# Sequence Edits in a Helical Minibinder Against a DUF433 Domain-Containing Protein

Target, a DUF433 domain-containing protein from an Acidobacteriota bacterium: MNNSYVEKRDEGFWIAGKRISLDSIVYAFRRGQSPESIRRSFPLLTLEEIYGAIAFYLAHQAEIDSYLIQEEKEFESMRGQSNDADWQAKMNKARQDLLTPQV

Starting binder, an 80-residue minibinder: MSEREELQELVIMVYAAAADENDRAKAIEMLIYYEDRYFKRGKHEASQKVKFLIKLLQSDDAKKLADEKIGKKLLKKVLQ

The predicted pose of the binder on its target:
Amino acid sequence: MNNSYVEKRDEGFWIAGKRISLDSIVYAFRRGQSPESIRRSFPLLTLEEIYGAIAFYLAHQAEIDSYLIQEEKEFESMRGQSNDADWQAKMNKARQDLLTPQV
Amino acid sequence: MSEREELQELVIMVYAAAADENDRAKAIEMLIYYEDRYFKRGKHEASQKVKFLIKLLQSDDAKKLADEKIGKKLLKKVLQ
Repeated sequence: MNNSYVEKRDEGFWIAGKRISLDSIVYAFRRGQSPESIRRSFPLLTLEEIYGAIAFYLAHQAEIDSYLIQEEKEFESMRGQSNDADWQAKMNKARQDLLTPQV
Repeated sequence: MSEREELQELVIMVYAAAADENDRAKAIEMLIYYEDRYFKRGKHEASQKVKFLIKLLQSDDAKKLADEKIGKKLLKKVLQ
């Protein structure tokens, strides 16, 4: 699934010919940013590229939403490895060490 | 959780993991996920900060990061 604005490569979706992910544009759009506001946040993108990416997302919303959910699940699964009680104790001690002002 | 709070937690994790080889490997694996996530979300400065933390844990001197004074300096450096 590709169009002239979005490429599927490297197990993800990217702005065609650029190292800028579709994910970045979709999250900005979901936060309520207009295409013009997004352009100010991504000055290497043209308005055409931003509108094209948004149009691609809206046209394939179910697939892209599922992809983003899977990316989050993978990330949370990796973070979940840190729920070990011994590791959490190390983290709590480390927070005390680094976040407590020295006397 | 904000980006600043996440970066703070990652530095704390580096400090907590620094003394033990197995803990360092685990922390590096987690840091790689954060680096990729920040990059894909357009958080390029945060992504570069995480890359710096990975390099520190991969260094021969990584155990030195378990020092409280070094950890506090690292925290200040990353959060500036």

The structures and binding effects described here all come from computation; none was measured in a laboratory.

The modelled site on the target is mostly helical. One part centers on W87, K90, M91, A94, R95, D97, L98 and L99, a mixture of greasy and charged residues. A second includes F75, M78 and R79, with the acidic pair E71 and E72 close by. A third is formed by W14, R19, I20, S21, D23, S24, Y27 and F42.

The starting binder covers this site mainly with two helices. Helix 1 places Q8, E9, I12, M13, Y15 and A17 against the W87 to L99 region. Helix 2 runs from D23, which pairs with the target's K90, through M30, Y33, Y34 and R37 near F75 and M78, to F39, K40 and R41 beside W14, S24 and Y27. The loop residue G42 follows, and E68 and K72 on helix 5 reach D97 and L98. Each design below carried one edit to the running best, which at the outset was the starting binder.

## 1. G42R

G42R replaced the loop glycine just after helix 2 with arginine, and the edit was predicted to be neutral, so the running best did not change. G42 had offered a backbone hydrogen bond to the target's S24. R42 instead lay against S24 and F42 of the target, while neighboring K40 lost its backbone hydrogen bond to S21 and one of its backbone links to S24. The new side-chain contacts may have offset the lost hydrogen bonds.

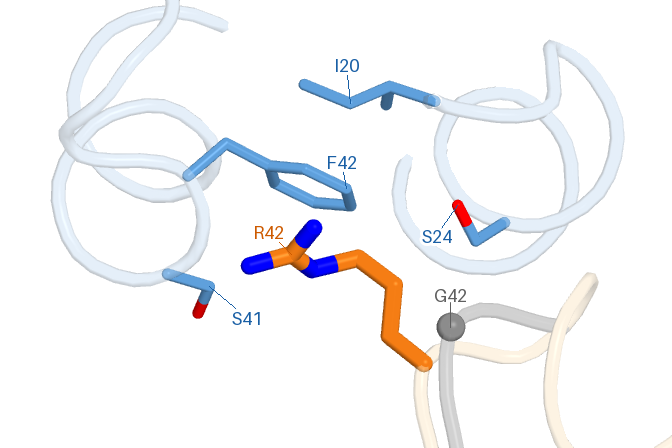
G42R in close-up, with the old side chain in gray, the new one in orange and the target's S24 and F42 among the residues in blue. In every panel, a dashed line is a polar contact in that particular model; the discussion ignores those that don't recur across predictions.

## 2. D23E

D23E lengthened an acidic side chain near the start of helix 2, and in silico it performed on a par with the running best, which was kept. D23 of the binder touched the target's W87 and formed a salt bridge with K90. E23 did both as well, and added packing against K90. Elsewhere, A16 gained a backbone hydrogen bond to K90, while M13 lost W87 and Y33 lost F75. Since the negative charge opposite K90 was preserved, a similar result is plausible.

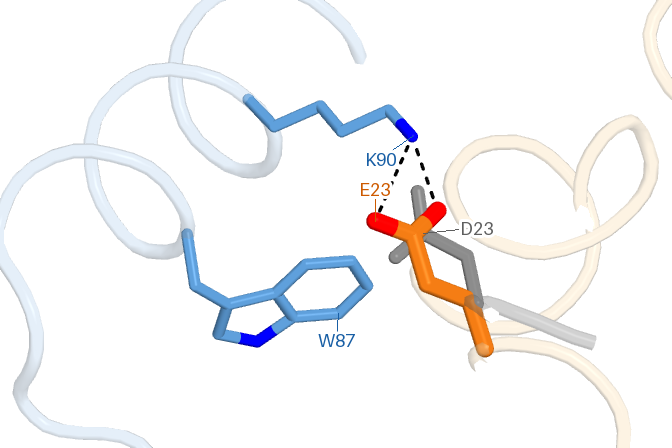
D23E in close-up, with the target's W87 and K90.

## 3. E9W

E9W exchanged a charged residue on helix 1 for a large aromatic one; predicted affinity was about the same, and E9 stayed. E9 had formed a salt bridge with the target's R95. W9 gave that up and packed on M91 instead. A nonpolar contact appears to have compensated for the lost ion pair, which suggests that this pair contributes little that cannot be replaced.

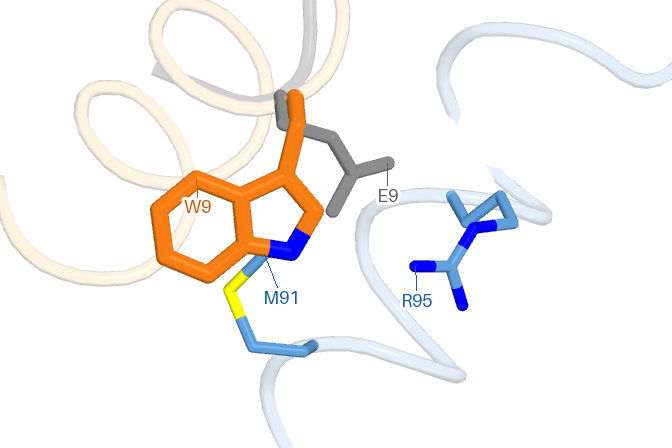
E9W in close-up, with the target's M91 and R95.

## 4. M13I

M13I put a branched side chain in place of a flexible one on helix 1, and was computed to be neutral; the running best stood. M13 packed on the target's W87 and M91, and I13 touched the same two residues. Nearby A16 also came into contact with W87 and K90. Both side chains are nonpolar and of similar bulk, so either probably suits this greasy patch.

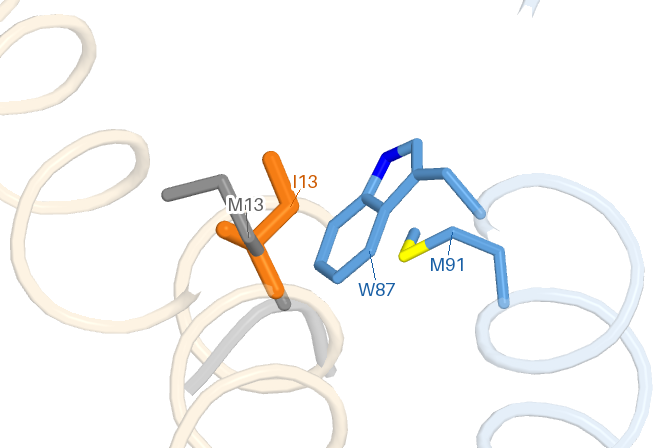
M13I in close-up, with the target's W87 and M91.

## 5. K40E

K40E reversed the charge of a residue near the end of helix 2, and it was predicted to weaken binding, so K40 was retained. K40 packed on the target's W14 and S21, formed a salt bridge with E71, and made backbone hydrogen bonds to S21 and S24. E40 kept its packing on S21 and a backbone hydrogen bond to S24, but it lost W14 and the salt bridge and sat near the target's D23, a like charge. Contacts made by Y34 with R79 and by F39 with W14 also disappeared. The likely reason is charge: this corner of the target is acidic.

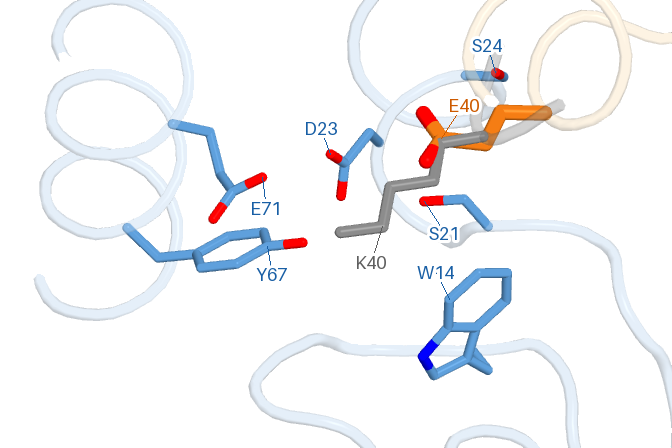
K40E in close-up, with the target's W14, S21, D23, S24 and E71 among the residues drawn.

## 6. F39M

F39M swapped an aromatic ring on helix 2 for a flexible nonpolar chain, with a predicted effect close to nil, and it was not carried forward. F39 had rested on the target's W14 and R19; M39 held on to W14 alone. Contact with W14 from a nonpolar side chain may be what matters most here, with the ring itself optional.

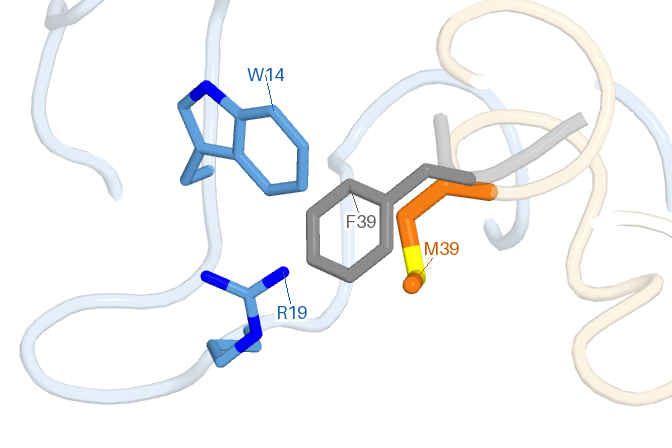
F39M in close-up, with the target's W14 and R19.

## 7. Y33F

Y33F removed only a hydroxyl from a helix 2 tyrosine, and was predicted to be neutral, leaving the running best as it was. Y33 packed on the target's F75 and M78, whereas F33 kept M78 and lost F75. The hydroxyl had no hydrogen bond to the target in the model, so its removal would be expected to cost little.

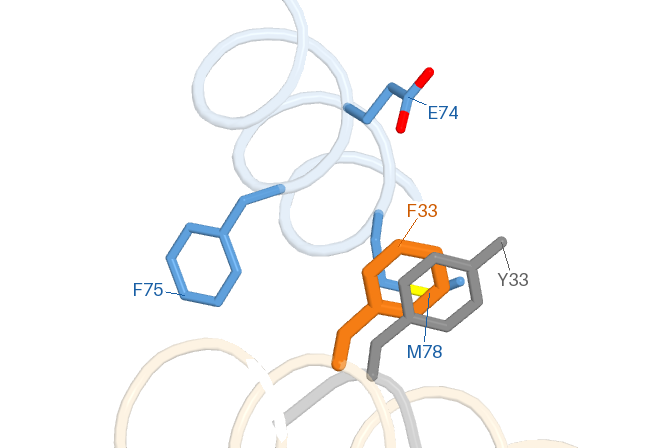
Y33F in close-up, with the target's F75 and M78 among the residues drawn.

## 8. Q8E

Q8E introduced a negative charge near the start of helix 1; it neither outperformed nor underperformed the running best in silico, and Q8 remained. Both Q8 and E8 packed on the target's L99, with no other contact at this position. L99 has no charge to reward or penalize the change, which fits the flat result.

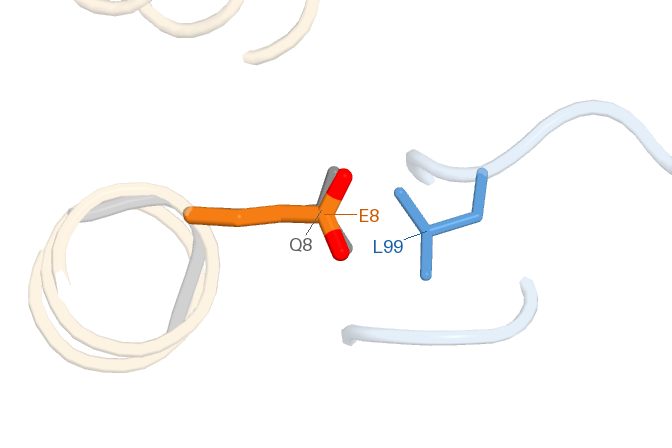
Q8E in close-up, with the target's L99.

## 9. K26A

K26A trimmed a long charged side chain on helix 2 to a methyl group, and predicted affinity was essentially unchanged, so K26 stayed. Neither K26 nor A26 had a lasting contact with the target. The only differences lay on helix 1, where A16 gained contact with W87 and M13 lost it. A side chain that does not engage the target can plausibly be shortened without much effect.

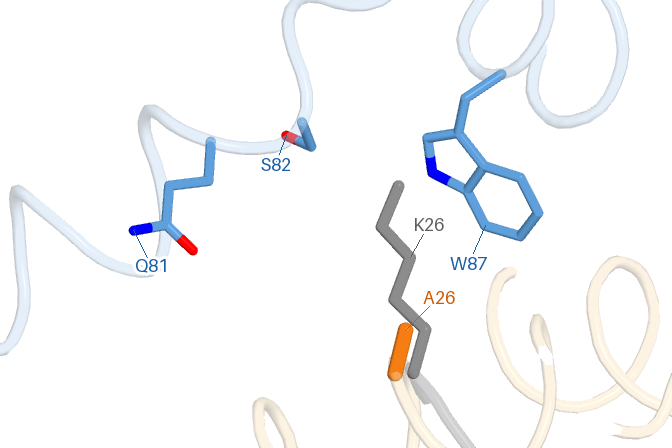
K26A in close-up, with the target's S82 and W87 among the residues drawn.

## 10. Y33A

Y33A returned to the helix 2 position tested as Y33F, this time removing the whole ring, and it was predicted to strengthen binding. A33 became part of the running best. Y33 had packed on the target's F75 and M78, while A33 kept only F75. Fewer contacts do not account for a gain. Together with the neutral Y33F, the result suggests that bulk, not the hydroxyl, was the drawback at this position, though the contacts do not show why.

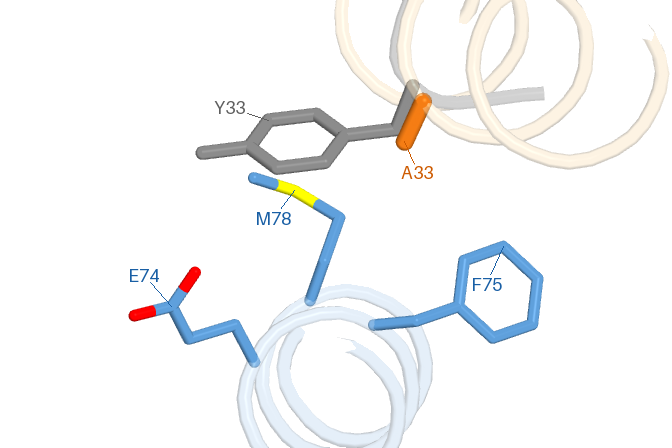
Y33A in close-up, with the target's F75 and M78 among the residues drawn.

## 11. Y15L

Y15L replaced a helix 1 tyrosine with a smaller aliphatic residue, and the prediction was neutral; Y15 was kept. Y15 packed on the target's A94, D97 and L98 and hydrogen-bonded to D97. L15 retained only L98, although A16 picked up contacts with K90 and M91. Those additions may have made up for what was lost, since leucine still offers a nonpolar surface to L98.

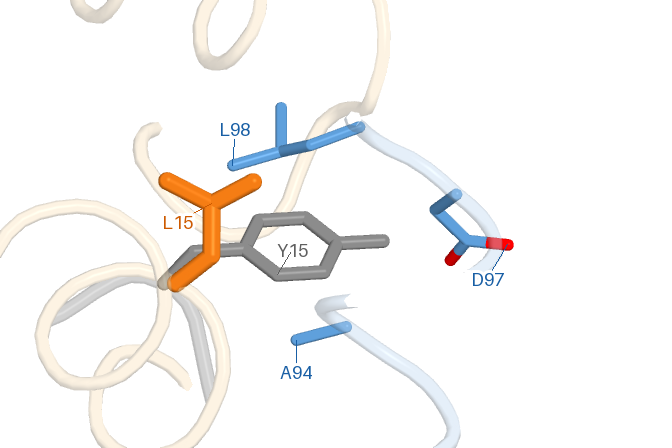
Y15L in close-up, with the target's A94, D97 and L98.

## 12. A27R

A27R placed a long, positively charged side chain on helix 2, and was computed to be favorable, so R27 joined A33 in the running best. A27 had no steady contact with the target. R27 packed on S82 and W87, and its side chain hydrogen-bonded to the backbone of S82. The probable benefit is reach: arginine is long enough to add both polar and packing contacts where alanine made none.

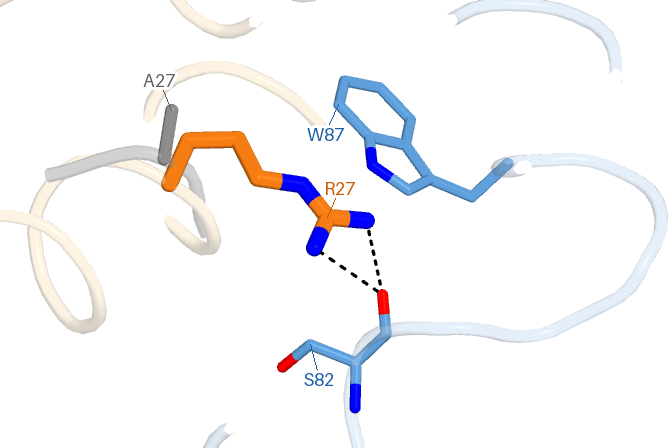
A27R in close-up, with the target's S82 and W87.

## 13. G71I

G71I added a branched nonpolar side chain on helix 5, and the design came out level with the running best in silico; G71 was left in place. G71 had only grazed the target's L98, while I71 packed on it properly. Greasy contact with L98 is reasonable chemistry, but here it brought no predicted gain, and the contacts do not say why.

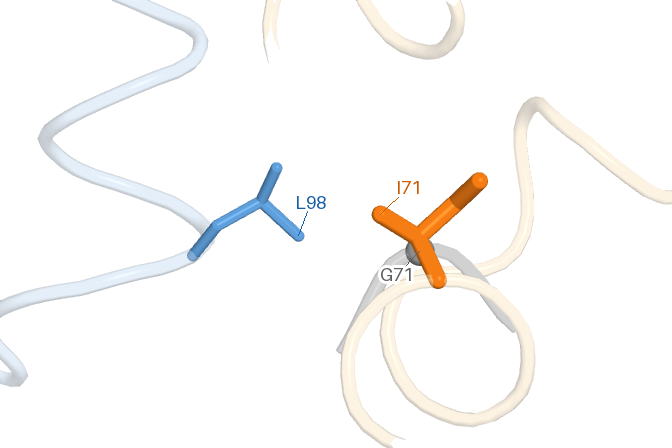
G71I in close-up, with the target's L98.

## 14. R41F

R41F exchanged a cationic residue near the end of helix 2 for an aromatic one, and was predicted to be strongly deleterious, so R41 was kept. R41 hydrogen-bonded to the target's Y27, packed on it, and formed a salt bridge with E72. F41 preserved only the packing. Other contacts shifted too: K40 gained a salt bridge with the target's D23 but lost a backbone link to S24, R27 no longer packed on S82, and K72 reached Q102. Loss of the positive charge facing E72 is a likely contributor.

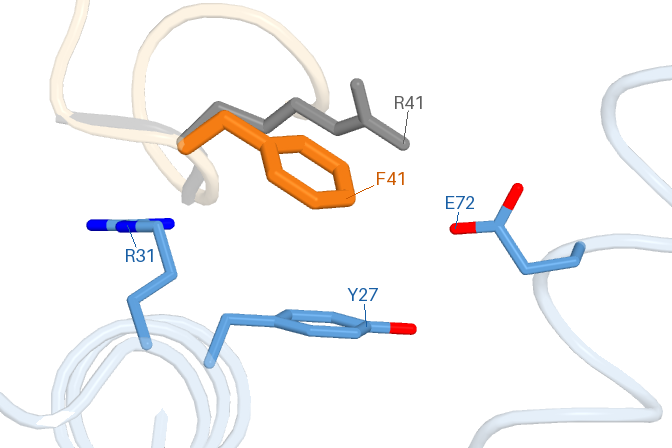
R41F in close-up, with the old binder laid onto the new pose and the target's Y27 and E72 among the residues drawn.

## 15. R41A

R41A cut the same side chain back to a methyl group, and predicted affinity was lower; the running best held. The hydrogen bond and packing at the target's Y27 and the salt bridge with E72 all vanished, and A41 made only slight contact with S24. Alanine has neither the length nor the charge to replace them, which probably explains the decline.

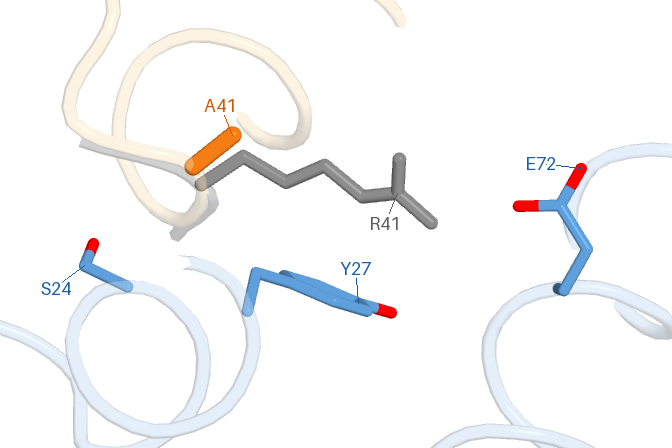
R41A in close-up, with the target's S24, Y27 and E72.

## 16. R41W

R41W tried the largest aromatic side chain at this position, and it underperformed the running best in silico, so R41 again remained. W41 packed on the target's Y27, as R41 had, but lacked the hydrogen bond to Y27 and the salt bridge with E72. Aromatic contact with Y27 therefore seems a poor substitute for the polar and charged interactions.

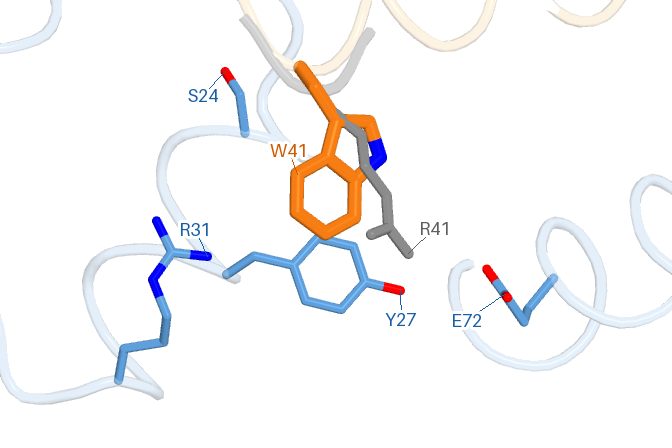
R41W in close-up, with the target's Y27 and E72 among the residues drawn.

## 17. K40Q

K40Q removed the charge from K40 while keeping a polar side chain, and was predicted to be strongly deleterious; K40 stayed. Q40 maintained backbone hydrogen bonding with the target's S24, but lost S21, the packing on W14 and the salt bridge with E71. R27 also lost its packing on S82. As with K40E, the missing positive charge is a plausible cause. The contacts do not explain why the predicted loss was so large.

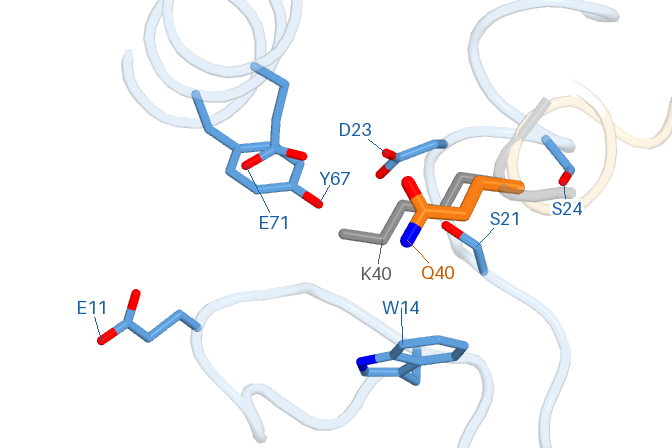
K40Q in close-up, with the target's W14, S21, S24 and E71 among the residues drawn.

## 18. Y15F

Y15F took just the hydroxyl from the helix 1 tyrosine, and was predicted to be neutral, so Y15 was retained. F15 packed on the target's A94, D97 and L98 exactly as Y15 had, losing only the hydrogen bond to D97. With Y15L also neutral, that hydrogen bond appears to add little to predicted binding.

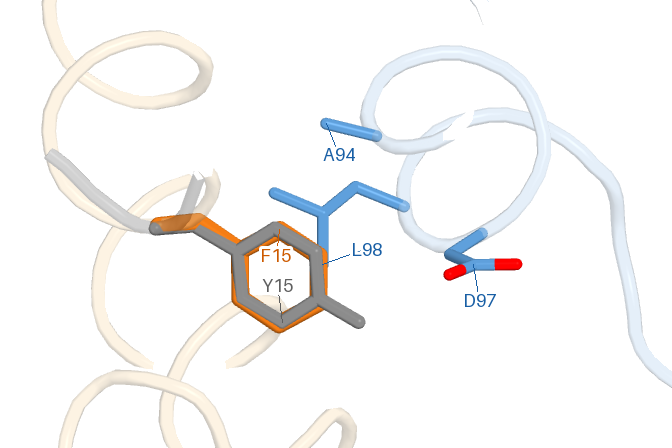
Y15F in close-up, with the target's A94, D97 and L98.

## 19. H44Y

H44Y put a tyrosine at the start of the binder's short helix 3, and the design outperformed the running best in silico, so Y44 was carried forward. H44 had only brushed the target's R19. Y44 lay near R19, I20 and F42, though each contact was slight. A larger aromatic surface beside I20 and F42 may help, but such light contacts explain the gain only in part.

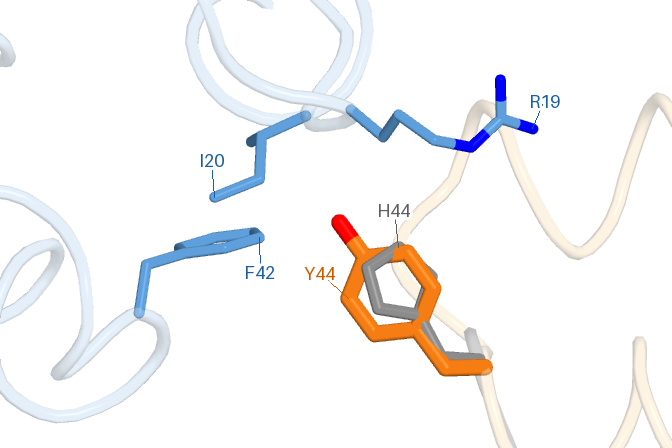
H44Y in close-up, with the target's R19, I20 and F42.

## The final design

The overall best design carried Y33A + A27R + H44Y, and its predicted affinity was far higher than that of the starting binder.

Final binder: MSEREELQELVIMVYAAAADENDRAKRIEMLIAYEDRYFKRGKYEASQKVKFLIKLLQSDDAKKLADEKIGKKLLKKVLQ

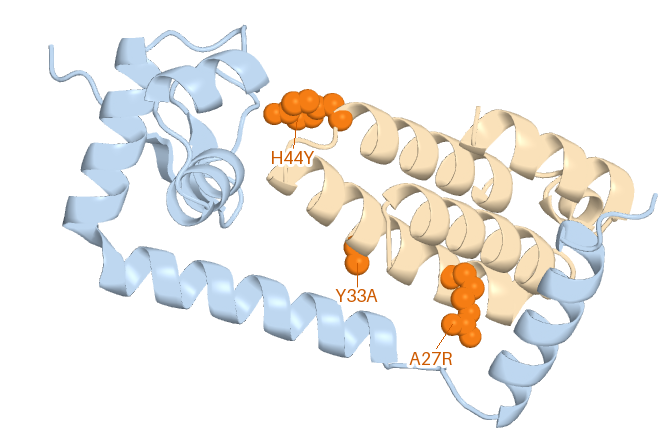
The whole final complex, with the target in pale blue, the binder in pale orange and the side chains that differ from the start as orange spheres.

## What this target wants from a binder

The predictions most clearly favor positive charge at the end of helix 2. K40 sits by the target's W14, S21, S24 and E71, and both the acidic and the neutral polar replacements were predicted to weaken binding. R41 serves Y27 and E72, and phenylalanine, alanine and tryptophan all fell short there. Lysine at 40 and arginine at 41 are best kept; packing on Y27 alone did not rescue position 41.

Elsewhere on helix 2, the predictions favor arginine at 27, where it reaches S82 and W87, and a small residue at 33, beside F75. Tyrosine is favored at 44, near R19, I20 and F42. The evidence at 27 and 44 is one replacement each, and the reasons for the gains at 33 and 44 remain uncertain.

Helix 1 looks more tolerant. Position 13 accepted either nonpolar side chain against W87 and M91, and position 15 accepted tyrosine, phenylalanine or leucine against L98. Positions 8 and 9 tolerated changes of charge. On helix 2, an acid at 23 suits K90 at either length tested, and position 39 accepted phenylalanine or methionine against W14. I12, M30, Y34 and R37 also touch the target, but they were never varied, so their importance is untested.

What to avoid, on these predictions, is losing the positive charge at 40 or 41, and judging an edit by its number of contacts: Y33A lost one and was favored, while G71I gained one and was neutral.